Side-chain substitutions in a minibinder against a putative MarR family regulator

A positively charged arginine stands among the methionine, isoleucine and leucine side chains that line much of this helical site. The target is a putative MarR family transcriptional regulator from Erythrobacteraceae, possibly one domain of it, and the binder is a 73-residue minibinder. All structures and effects on binding described here are computed predictions, not laboratory measurements.

Target sequence: MREVGVTGAQARLLMILAADEGRQQTHYASVLEVEPITLCRMVDRMVEADLIERSPDPNDRRARLLSRSDKARALEPVLQEKIDQLVDDIQSPFTSDELQILHRLLSRMGEQLVSPSEKITENKEVTAHG

Starting binder sequence: SSFRYKFYVRMFRLIRKIRKAPKLSSEKKKFLLGLVAVLILFYEANEEVEGGEEAHEKLVKIGEKLVDAVIKQ

Predicted structure:
Amino acid sequence: MREVGVTGAQARLLMILAADEGRQQTHYASVLEVEPITLCRMVDRMVEADLIERSPDPNDRRARLLSRSDKARALEPVLQEKIDQLVDDIQSPFTSDELQILHRLLSRMGEQLVSPSEKITENKEVTAHG
Amino acid sequence: SSFRYKFYVRMFRLIRKIRKAPKLSSEKKKFLLGLVAVLILFYEANEEVEGGEEAHEKLVKIGEKLVDAVIKQ
């Protein structure tokens, strides 16, 4: 289903809300590295489009917290499609066999970055499961 | 999961910064976009490693600093 009325910037805000909902607008501006006034204008438009809702902060009655509407929650498949498309674009030069090898090699490299104490613990766990 | 969205928001942001850097040569753009691609593929291959979110966070921060440093040159 094609994305309707959601820009790339709006999609990124919706992703952050999905990950860490219920923060003040200044928090999201900092995370997205967007000027506060630019984010404010974007949030106002998203409220008008029924994508974002404002609610009172139970610990500060003057503050408003941002959350996704039900309409925006229904867009999570669109957000996942954007991520999937990025991964697919990166992988497109490779065959399925090459991707399988690449995945295994990257995973093996990641295992080398596990902390020394965790490697010692994992070796004991693997031996015990054996 | 919560971390997955946070990770990809940062990846999209890096890609946008690199693409919009008008003083960056085509060669340096390709190099930095390759770095971002490696971060993504490394994350995808190691997403399920227990305790890995802290390591991924550190790697992303290093990648962000490198991208910013090259763009400022």
């Amino acid at each position: 289903m094609r994305e309707v009325g959601v820009t790339g910037a709006q999609a990124r805000l919706l992703m952050i809300l999905a990950a860490d909902e219920g923060r003040q607008q200044t928090h999201y501006a900092s995370v997205l590295e967007v000027e506060p006034i630019t984010l404010c204008r974007m949030v106002d438009r998203m409220v008008e489009a029924d994508l974002i809702e404002r609610s009172p902060d139970p610990n500060d009655r003057r503050a408003r917290l941002l959350s996704r509407s039900d309409k925006a929650r229904a867009l999570e498949p669109v957000l996942q499609e954007k991520i999937d498309q990025l991964v697919d674009d990166i992988q497109s030069p490779f065959t399925s066999d090459e991707l399988q090898i690449l995945h295994r090699l990257l995973s093996r490299m990641g295992e080398q970055l596990v902390s020394p104490s965790e490697k010692i613990t994992e070796n004991k766990e693997v031996t015990a499961h054996g | 999961s919560s971390f997955r969205y946070k990770f990809y928001v940062r990846m999209f942001r890096l890609i946008r910064k690199i693409r919009k850097a008008p003083k960056l040569s085509s060669e340096k753009k390709k190099f930095l976009l390759g770095l971002v691609a490696v971060l993504i593929l490394f994350y995808e291959a190691n997403e399920e490693v227990e305790g890995g979110e802290e390591a991924h966070e550190k790697l992303v921060k290093i990648g962000e600093k490198l991208v910013d440093a090259v763009i400022k040159q």

Initially, the binder's first helix lies against target Arg12, Met15, Ile83 and Leu86, while its second meets target Ile90 and the stretch from Leu106 to Leu113. Each step makes substitutions in the binder and is compared with the working design, the highest-ranked sequence so far.

Step 1, Tyr8Phe/Val60Thr, ranks higher than the start and becomes the working design. Binder Phe8 rests on target Ile83, Leu86 and Val87, just as the tyrosine did. Removing a hydroxyl plausibly suits these nonpolar neighbours, although the effect cannot be separated from that of binder position 60, which has no steady target contact before or after.

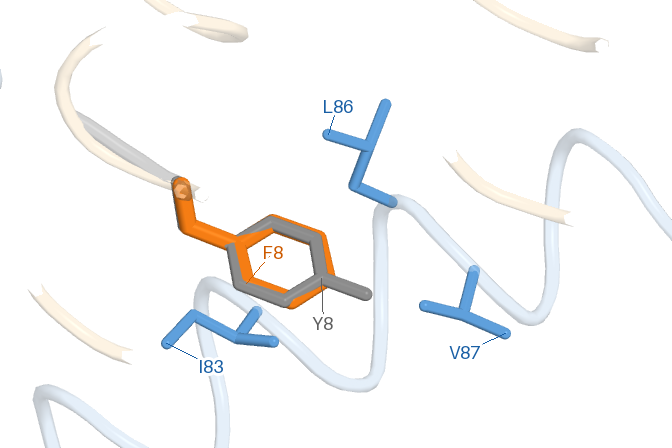
Tyr8Phe beside target Ile83, Leu86 and Val87, with the old side chain gray, the new one orange and target residues blue. In every panel, a dashed line is a polar contact in that particular model; the discussion ignores those that don't recur across predictions.

Step 2 introduces Phe12Ser/Leu41Lys, and the result is expected to be a far weaker binder. Binder Phe12 covered target Arg12, Met15, Ile83 and Leu86, whereas serine only hydrogen-bonds to Arg12. Binder residue 41, now charged, leaves target Ile90 and Gln91 for Leu106. Both substitutions probably cost nonpolar burial, and neither is kept.

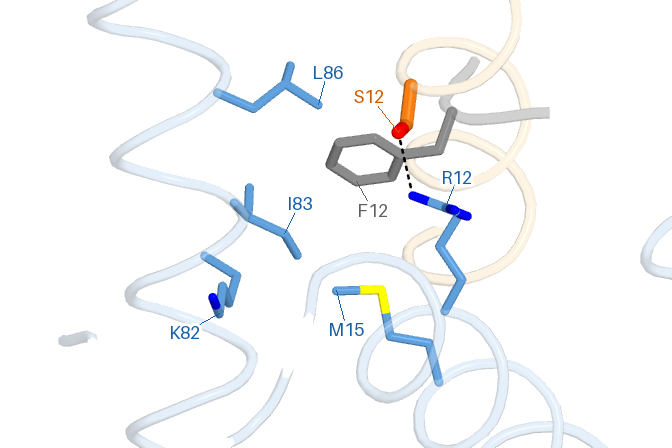
Phe12Ser with target Arg12, Met15, Lys82, Ile83 and Leu86.

With Val9Ala/Ile15Arg/Leu59Met, step 3 ranks higher, and all three are carried forward. Binder Ala9 reaches target Ile16 as well as Met15, and binder Arg15 keeps the isoleucine's contact with target Leu86. In the third helix, binder Met59 adds target Met109 to Leu113. Binder Glu54, Ala55 and Lys58 also engage target Val114, Gly110 and the Leu113 backbone, respectively. Closer seating of this helix may explain the gain.

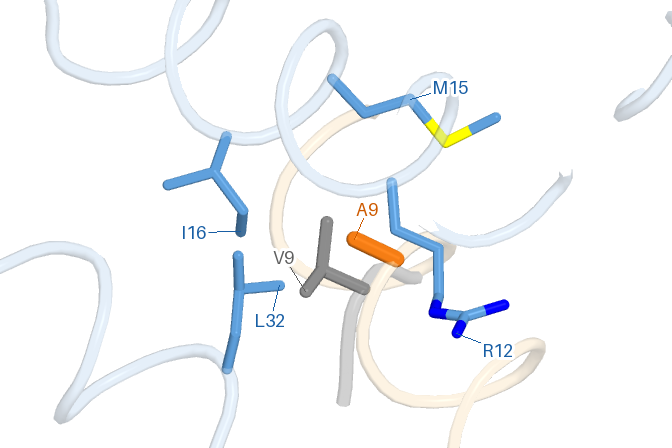
Val9Ala with target Arg12, Met15, Ile16 and Leu32.

In step 4, Phe8Trp/Glu54Leu ranks far lower and is set aside. Binder Trp8 retains target Ile83 and Val87 but loses Leu86, suggesting that the larger ring fits poorly. Binder Leu54 gives up the glutamate's contact with target Val114 and its hydrogen bond to the Ser115 backbone, which a leucine side chain cannot make.

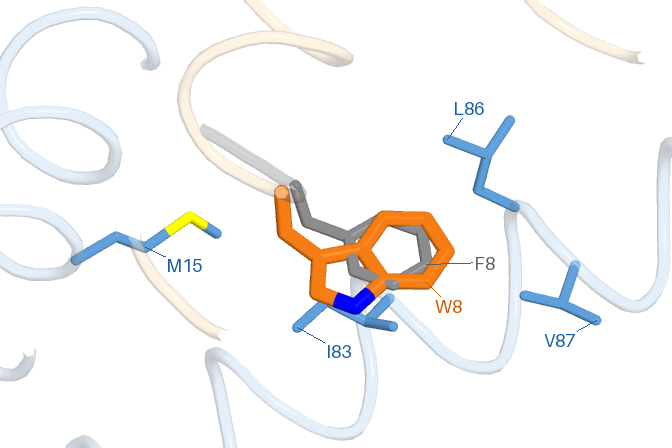
Phe8Trp with target Met15, Ile83, Leu86 and Val87.

Ser2Ala/Tyr5Asn, step 5, is expected to be a weaker binder than the working design. Binder residue 2 still touches target Ala19. Binder Asn5 hydrogen-bonds to target Gln80 and the Met15 backbone, but lacks the tyrosine's packing against Ala18, Glu76 and Ile83. Polar bonds appear not to replace the broad surface of a ring.

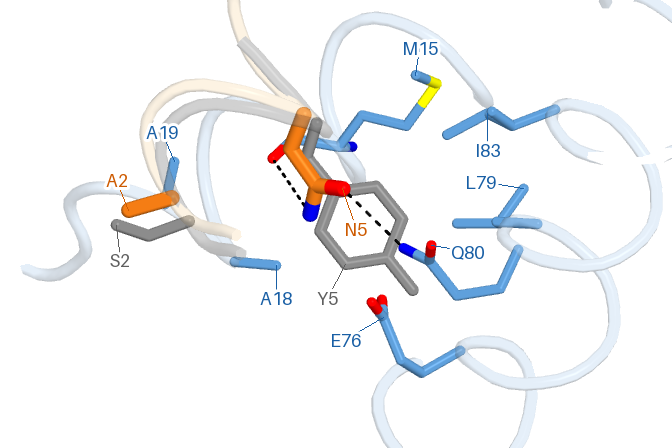
Tyr5Asn and Ser2Ala with target Met15, Ala18, Ala19, Gln80 and Ile83.

Step 6 combines Ser2Asp/Phe12Ser/Ile40Ala and ranks far lower. Binder Asp2 stays on target Ala19, but binder Ser12 again holds only target Arg12. Binder Ala40 merely grazes target Ile90, where isoleucine lay against both Leu86 and Ile90. Shrinking two side chains that share target Leu86 likely leaves that patch poorly covered.

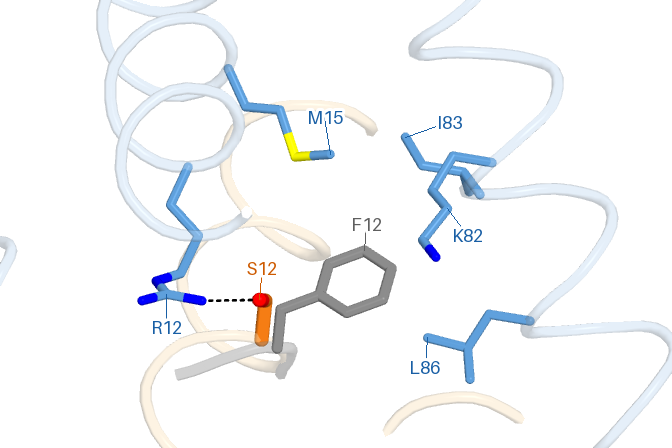
Phe12Ser with target Arg12, Met15, Lys82, Ile83 and Leu86.

For Tyr5Met/Val49Leu/Glu50Pro in step 7, the ranking is about level, so the working design stands. Binder Met5 preserves the tyrosine's packing and adds target Leu79, without the hydrogen bond to Gln80. In the binder's loop, previously without steady contact at these positions, Leu49 meets target Gly110, Glu111 and Val114, and Pro50 brushes Val114. Binder Glu54, Ala55 and Lys58 lose contacts, so gains and losses may cancel.

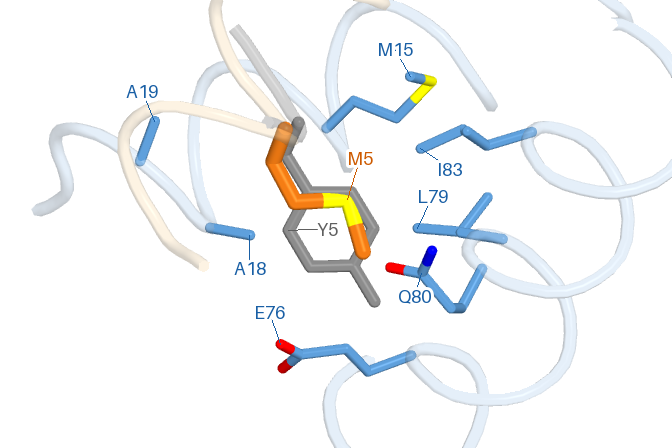
Tyr5Met with target Met15, Ala18, Glu76, Leu79, Gln80 and Ile83.

Step 8, Arg4Phe/Phe8Leu/Glu54His, ranks far lower. The complex cannot be placed with confidence, so the new contacts are unknown. The substitutions remove binder Phe8 from its nonpolar patch, binder Glu54 from target Val114 and Ser115, and binder Arg4 from the fringe of target Asp84. Which matters most is unresolved.

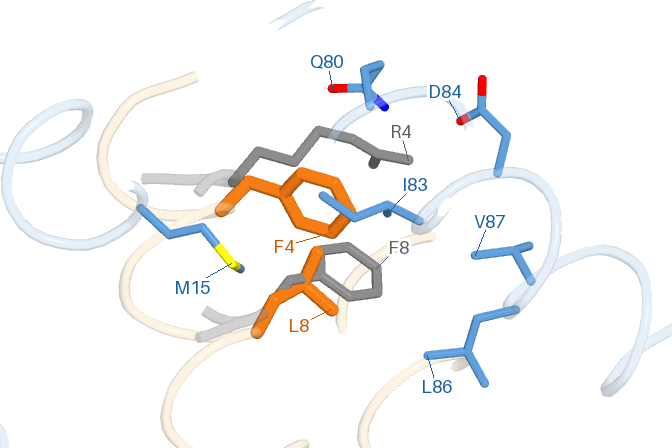
Phe8Leu and Arg4Phe with target Ile83, Asp84, Leu86 and Val87.

The Ile40Leu/Lys58Gly variant of step 9 is expected to be a much weaker binder. Binder Leu40 keeps target Leu86 and Ile90 and adds Val87. Binder Gly58, however, loses the lysine's hydrogen bond to the target Leu113 backbone, and binder Phe42, Glu54 and Ala55 shed contacts nearby. Glycine may loosen the third helix, though a poor leucine fit remains possible.

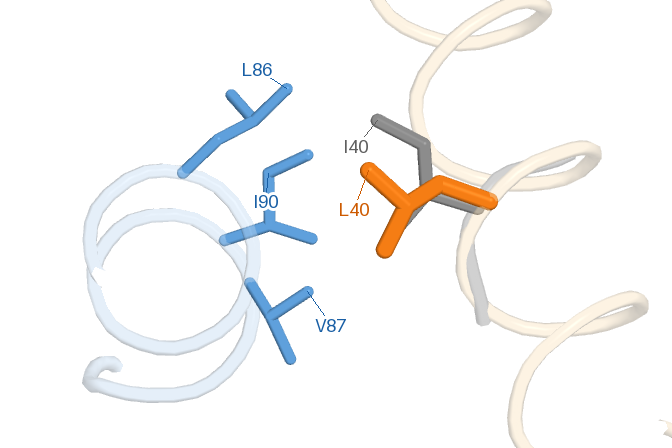
Ile40Leu with target Leu86, Val87 and Ile90.

Step 10 makes Ser2Ala/Lys28Gln/Lys30Arg, which ranks about the same and is not adopted. Binder Ala2 touches target Ala19 as serine did, and binder positions 28 and 30 remain without steady contact. This tolerance of Ser2Ala points to Tyr5Asn as the likelier cause of the decline in step 5.

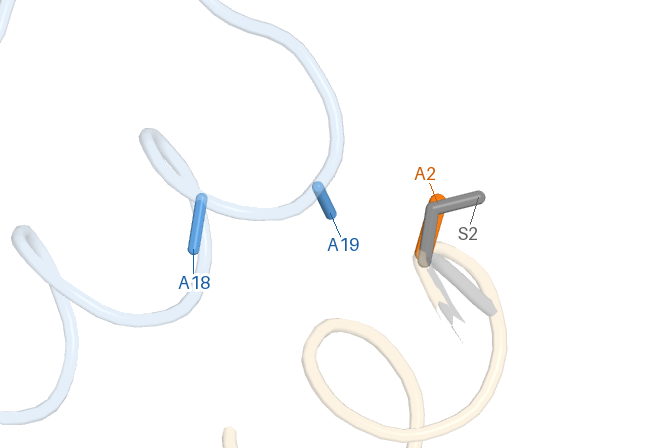
Ser2Ala with target Ala18 and Ala19.

Tyr5Phe/Arg13Gln/Lys17Arg, in step 11, leaves the ranking essentially unchanged and the working design in place. Like methionine, binder Phe5 keeps most of the packing and gains target Leu79 without hydrogen-bonding to Gln80, so that bond seems dispensable. Binder residue 13 trades its salt bridge to target Glu33 for hydrogen bonds to target Arg12 and the Leu32 backbone. Binder Arg17 takes over the bridge, perhaps compensating.

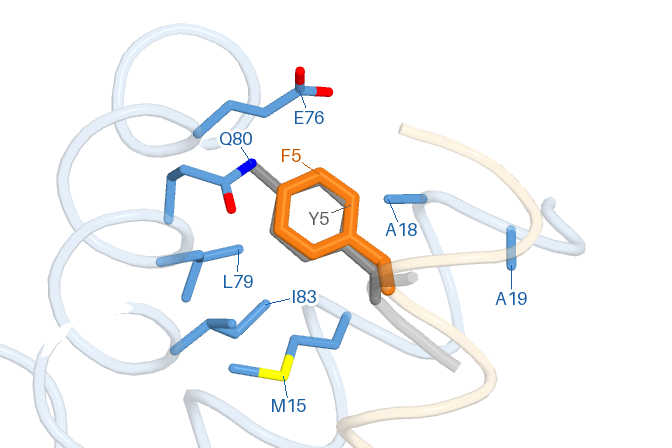
Tyr5Phe with target Met15, Ala18, Glu76, Leu79, Gln80 and Ile83.

In step 12, Arg4Gln/Arg15Phe/Lys58Ala ranks lower. Binder residue 4 remains peripheral, and binder Phe15 contacts target Leu86 as arginine did. The clearest difference is that binder Ala58 lacks the hydrogen bond to the target Leu113 backbone, while binder Glu54 and Ala55 slip off target Val114 and Gly110. As in step 9, the lysine may help secure this end.

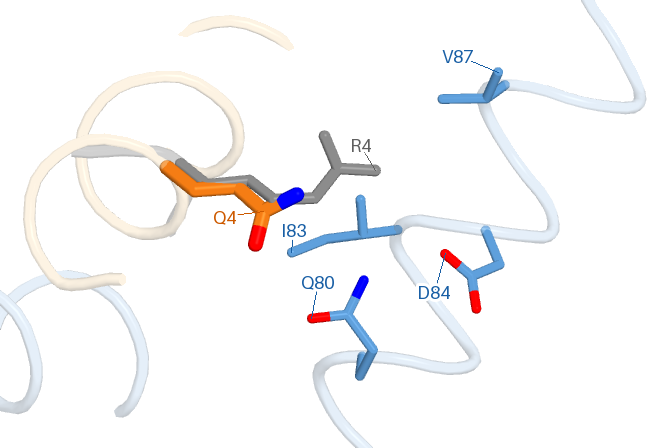
Arg4Gln with target Gln80, Ile83, Asp84 and Val87.

A far lower rank follows Tyr5Arg/Phe8His/Arg16Phe in step 13. Binder Arg5 forms a salt bridge with target Glu76 but leaves Gln80 and Ile83, and binder His8 retains only Ile83 of the phenylalanine's partners. Binder Phe16 replaces a like-charge approach to target Arg12 with packing. The improved charge pairing apparently cannot offset the lost nonpolar contact.

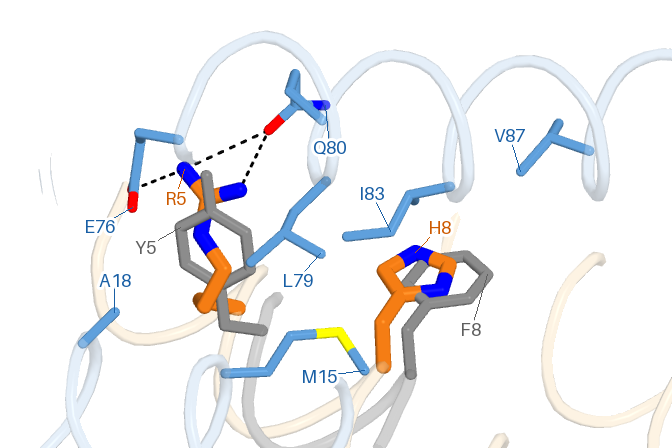
Tyr5Arg and Phe8His with target Met15, Glu76, Gln80, Ile83 and Val87.

Step 14, Lys6Asp/Phe8Ile, is expected to be a far weaker binder and yields no reliable placement on the target. Binder Lys6 only skimmed target Ile16 and Ala19, whereas binder Phe8 lay firmly on Ile83, Leu86 and Val87. Losing the flat ring is the more obvious suspect, although the added negative charge could contribute.

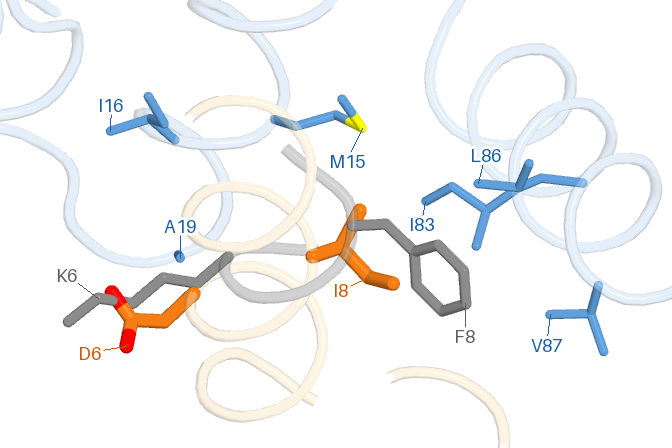
Phe8Ile and Lys6Asp with target Ile16, Ala19, Ile83, Leu86 and Val87.

With Tyr5Gly/Ala37Val, step 15 ranks far lower. Binder Val37 stays on target Ile90, but binder Gly5 has only faint contact with target Met15 and Ile83, and binder Arg15 leaves target Leu86. Glycine probably both empties the space the ring filled and makes the first helix less stable.

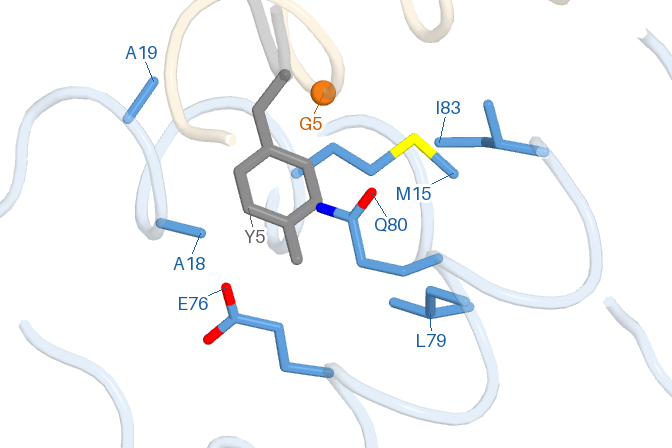
Tyr5Gly with target Met15, Ala18, Glu76, Gln80 and Ile83.

Step 16 tests Lys17Arg/Ala45Arg/Gly51Met, which ranks much lower. Binder residues 17 and 51 lose marginal contacts with target Glu33 and Val114, respectively. Binder Arg45 keeps the alanine's contact with target His103 but not Leu106, and binder Phe42 comes off target Met109 and Gly110. A long, charged side chain at position 45 may push the second helix away.

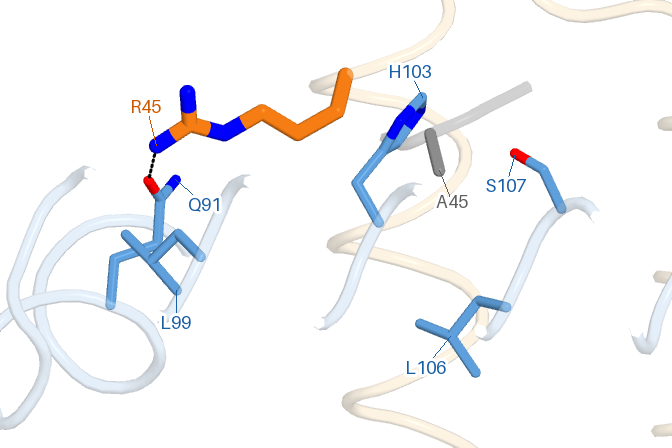
Ala45Arg with target Gln91, Leu99, His103, Leu106 and Ser107.

Leu41Val/Phe42Gln/Glu44Arg, step 17, is expected to be a much weaker binder. Binder Gln42 exchanges the ring's packing on target Leu106, Met109, Gly110 and Leu113 for a hydrogen bond to His103. The shorter binder Val41 scarcely reaches target Ile90, while binder Arg44 remains on target Val87. Binder Ala45 and Asn46 also release target Leu106, consistent with the second helix losing its nonpolar anchorage.

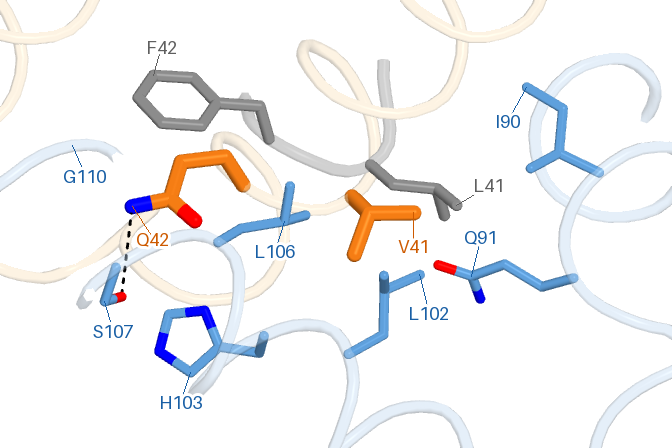
Phe42Gln and Leu41Val with target Ile90, His103, Leu106 and Gly110.

In step 18, Ala21Ser/Glu50Pro/His56Ile ranks higher and becomes the working design. None of these binder positions had a steady target contact, and afterwards only Pro50 even grazes target Val114. Elsewhere, binder Ser2 hydrogen-bonds to the target Ala19 backbone, binder Arg13 meets target Leu32, and binder Arg4 pairs with target Asp84, a salt bridge also seen in much lower-ranked variants. The contacts offer no clear explanation, and the effect may act through the binder's own fold.

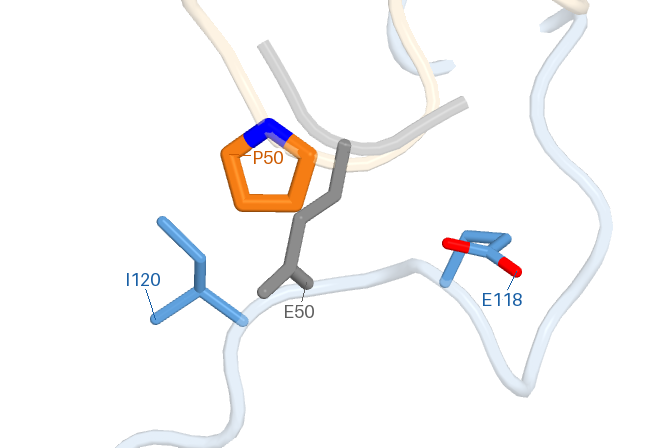
Glu50Pro with target Glu118 and Ile120.

Step 19, Glu44Ala/Glu54Gln/Ala55Arg, ranks lower and is not retained. Binder Ala44 leaves target Val87 and just brushes His103. Binder Gln54 loses the glutamate's packing on target Val114 and its hydrogen bonds to Ser115. Binder Arg55 keeps target Gly110 and adds Glu111 and a salt bridge to Glu122, which seemingly does not repay those losses.

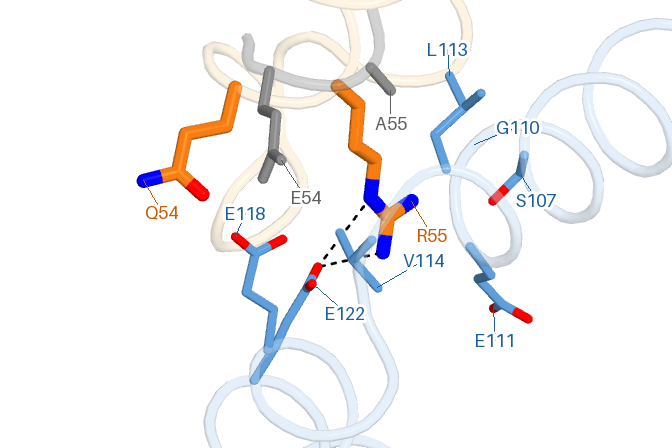
Ala55Arg and Glu54Gln with target Gly110, Glu111, Val114 and Glu122.

The best design overall comes from step 18 and carries Tyr8Phe/Val9Ala/Ile15Arg/Ala21Ser/Glu50Pro/His56Ile/Leu59Met/Val60Thr. It is expected to be a far stronger binder than the start, and its interface is predicted with confidence.

Final binder sequence: SSFRYKFFARMFRLRRKIRKSPKLSSEKKKFLLGLVAVLILFYEANEEVPGGEEAIEKMTKIGEKLVDAVIKQ

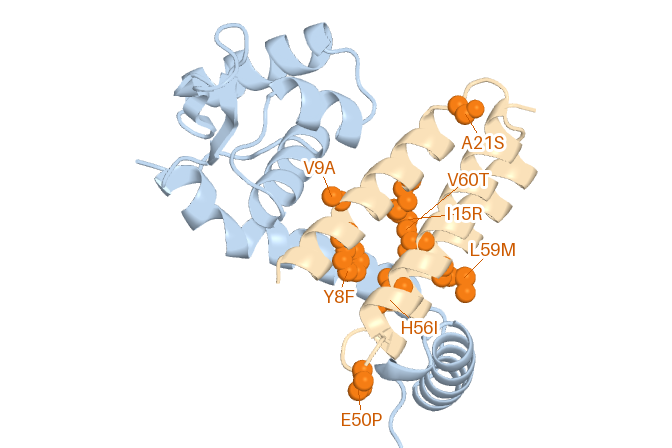
The final complex, with the target pale blue, the binder pale orange and side chains that differ from the start as orange spheres.

Because the substitutions came in groups, the preferences of single positions are inferred. On the binder's first helix, the predictions favor phenylalanine at positions 8 and 12, covering target Met15, Ile83, Leu86 and Val87. Position 5 suits a large, mostly nonpolar side chain such as tyrosine, phenylalanine or methionine, position 9 accepts alanine, and a positive charge at 13 or 17 complements target Glu33.

On the second helix, they favor binder Ile40 and Leu41 against target Ile90, binder Phe42 against target Leu106 and Met109, and a small residue at 45. On the third, they favor binder Met59 against target Met109 and Leu113, with binder Glu54 and Lys58 hydrogen-bonding to target Ser115 and the Leu113 backbone. The predictions argue against replacing Phe8 with tryptophan, histidine or a branched aliphatic residue, against glycine at binder positions 5 and 58, and against giving up broad nonpolar packing for an isolated hydrogen bond or salt bridge.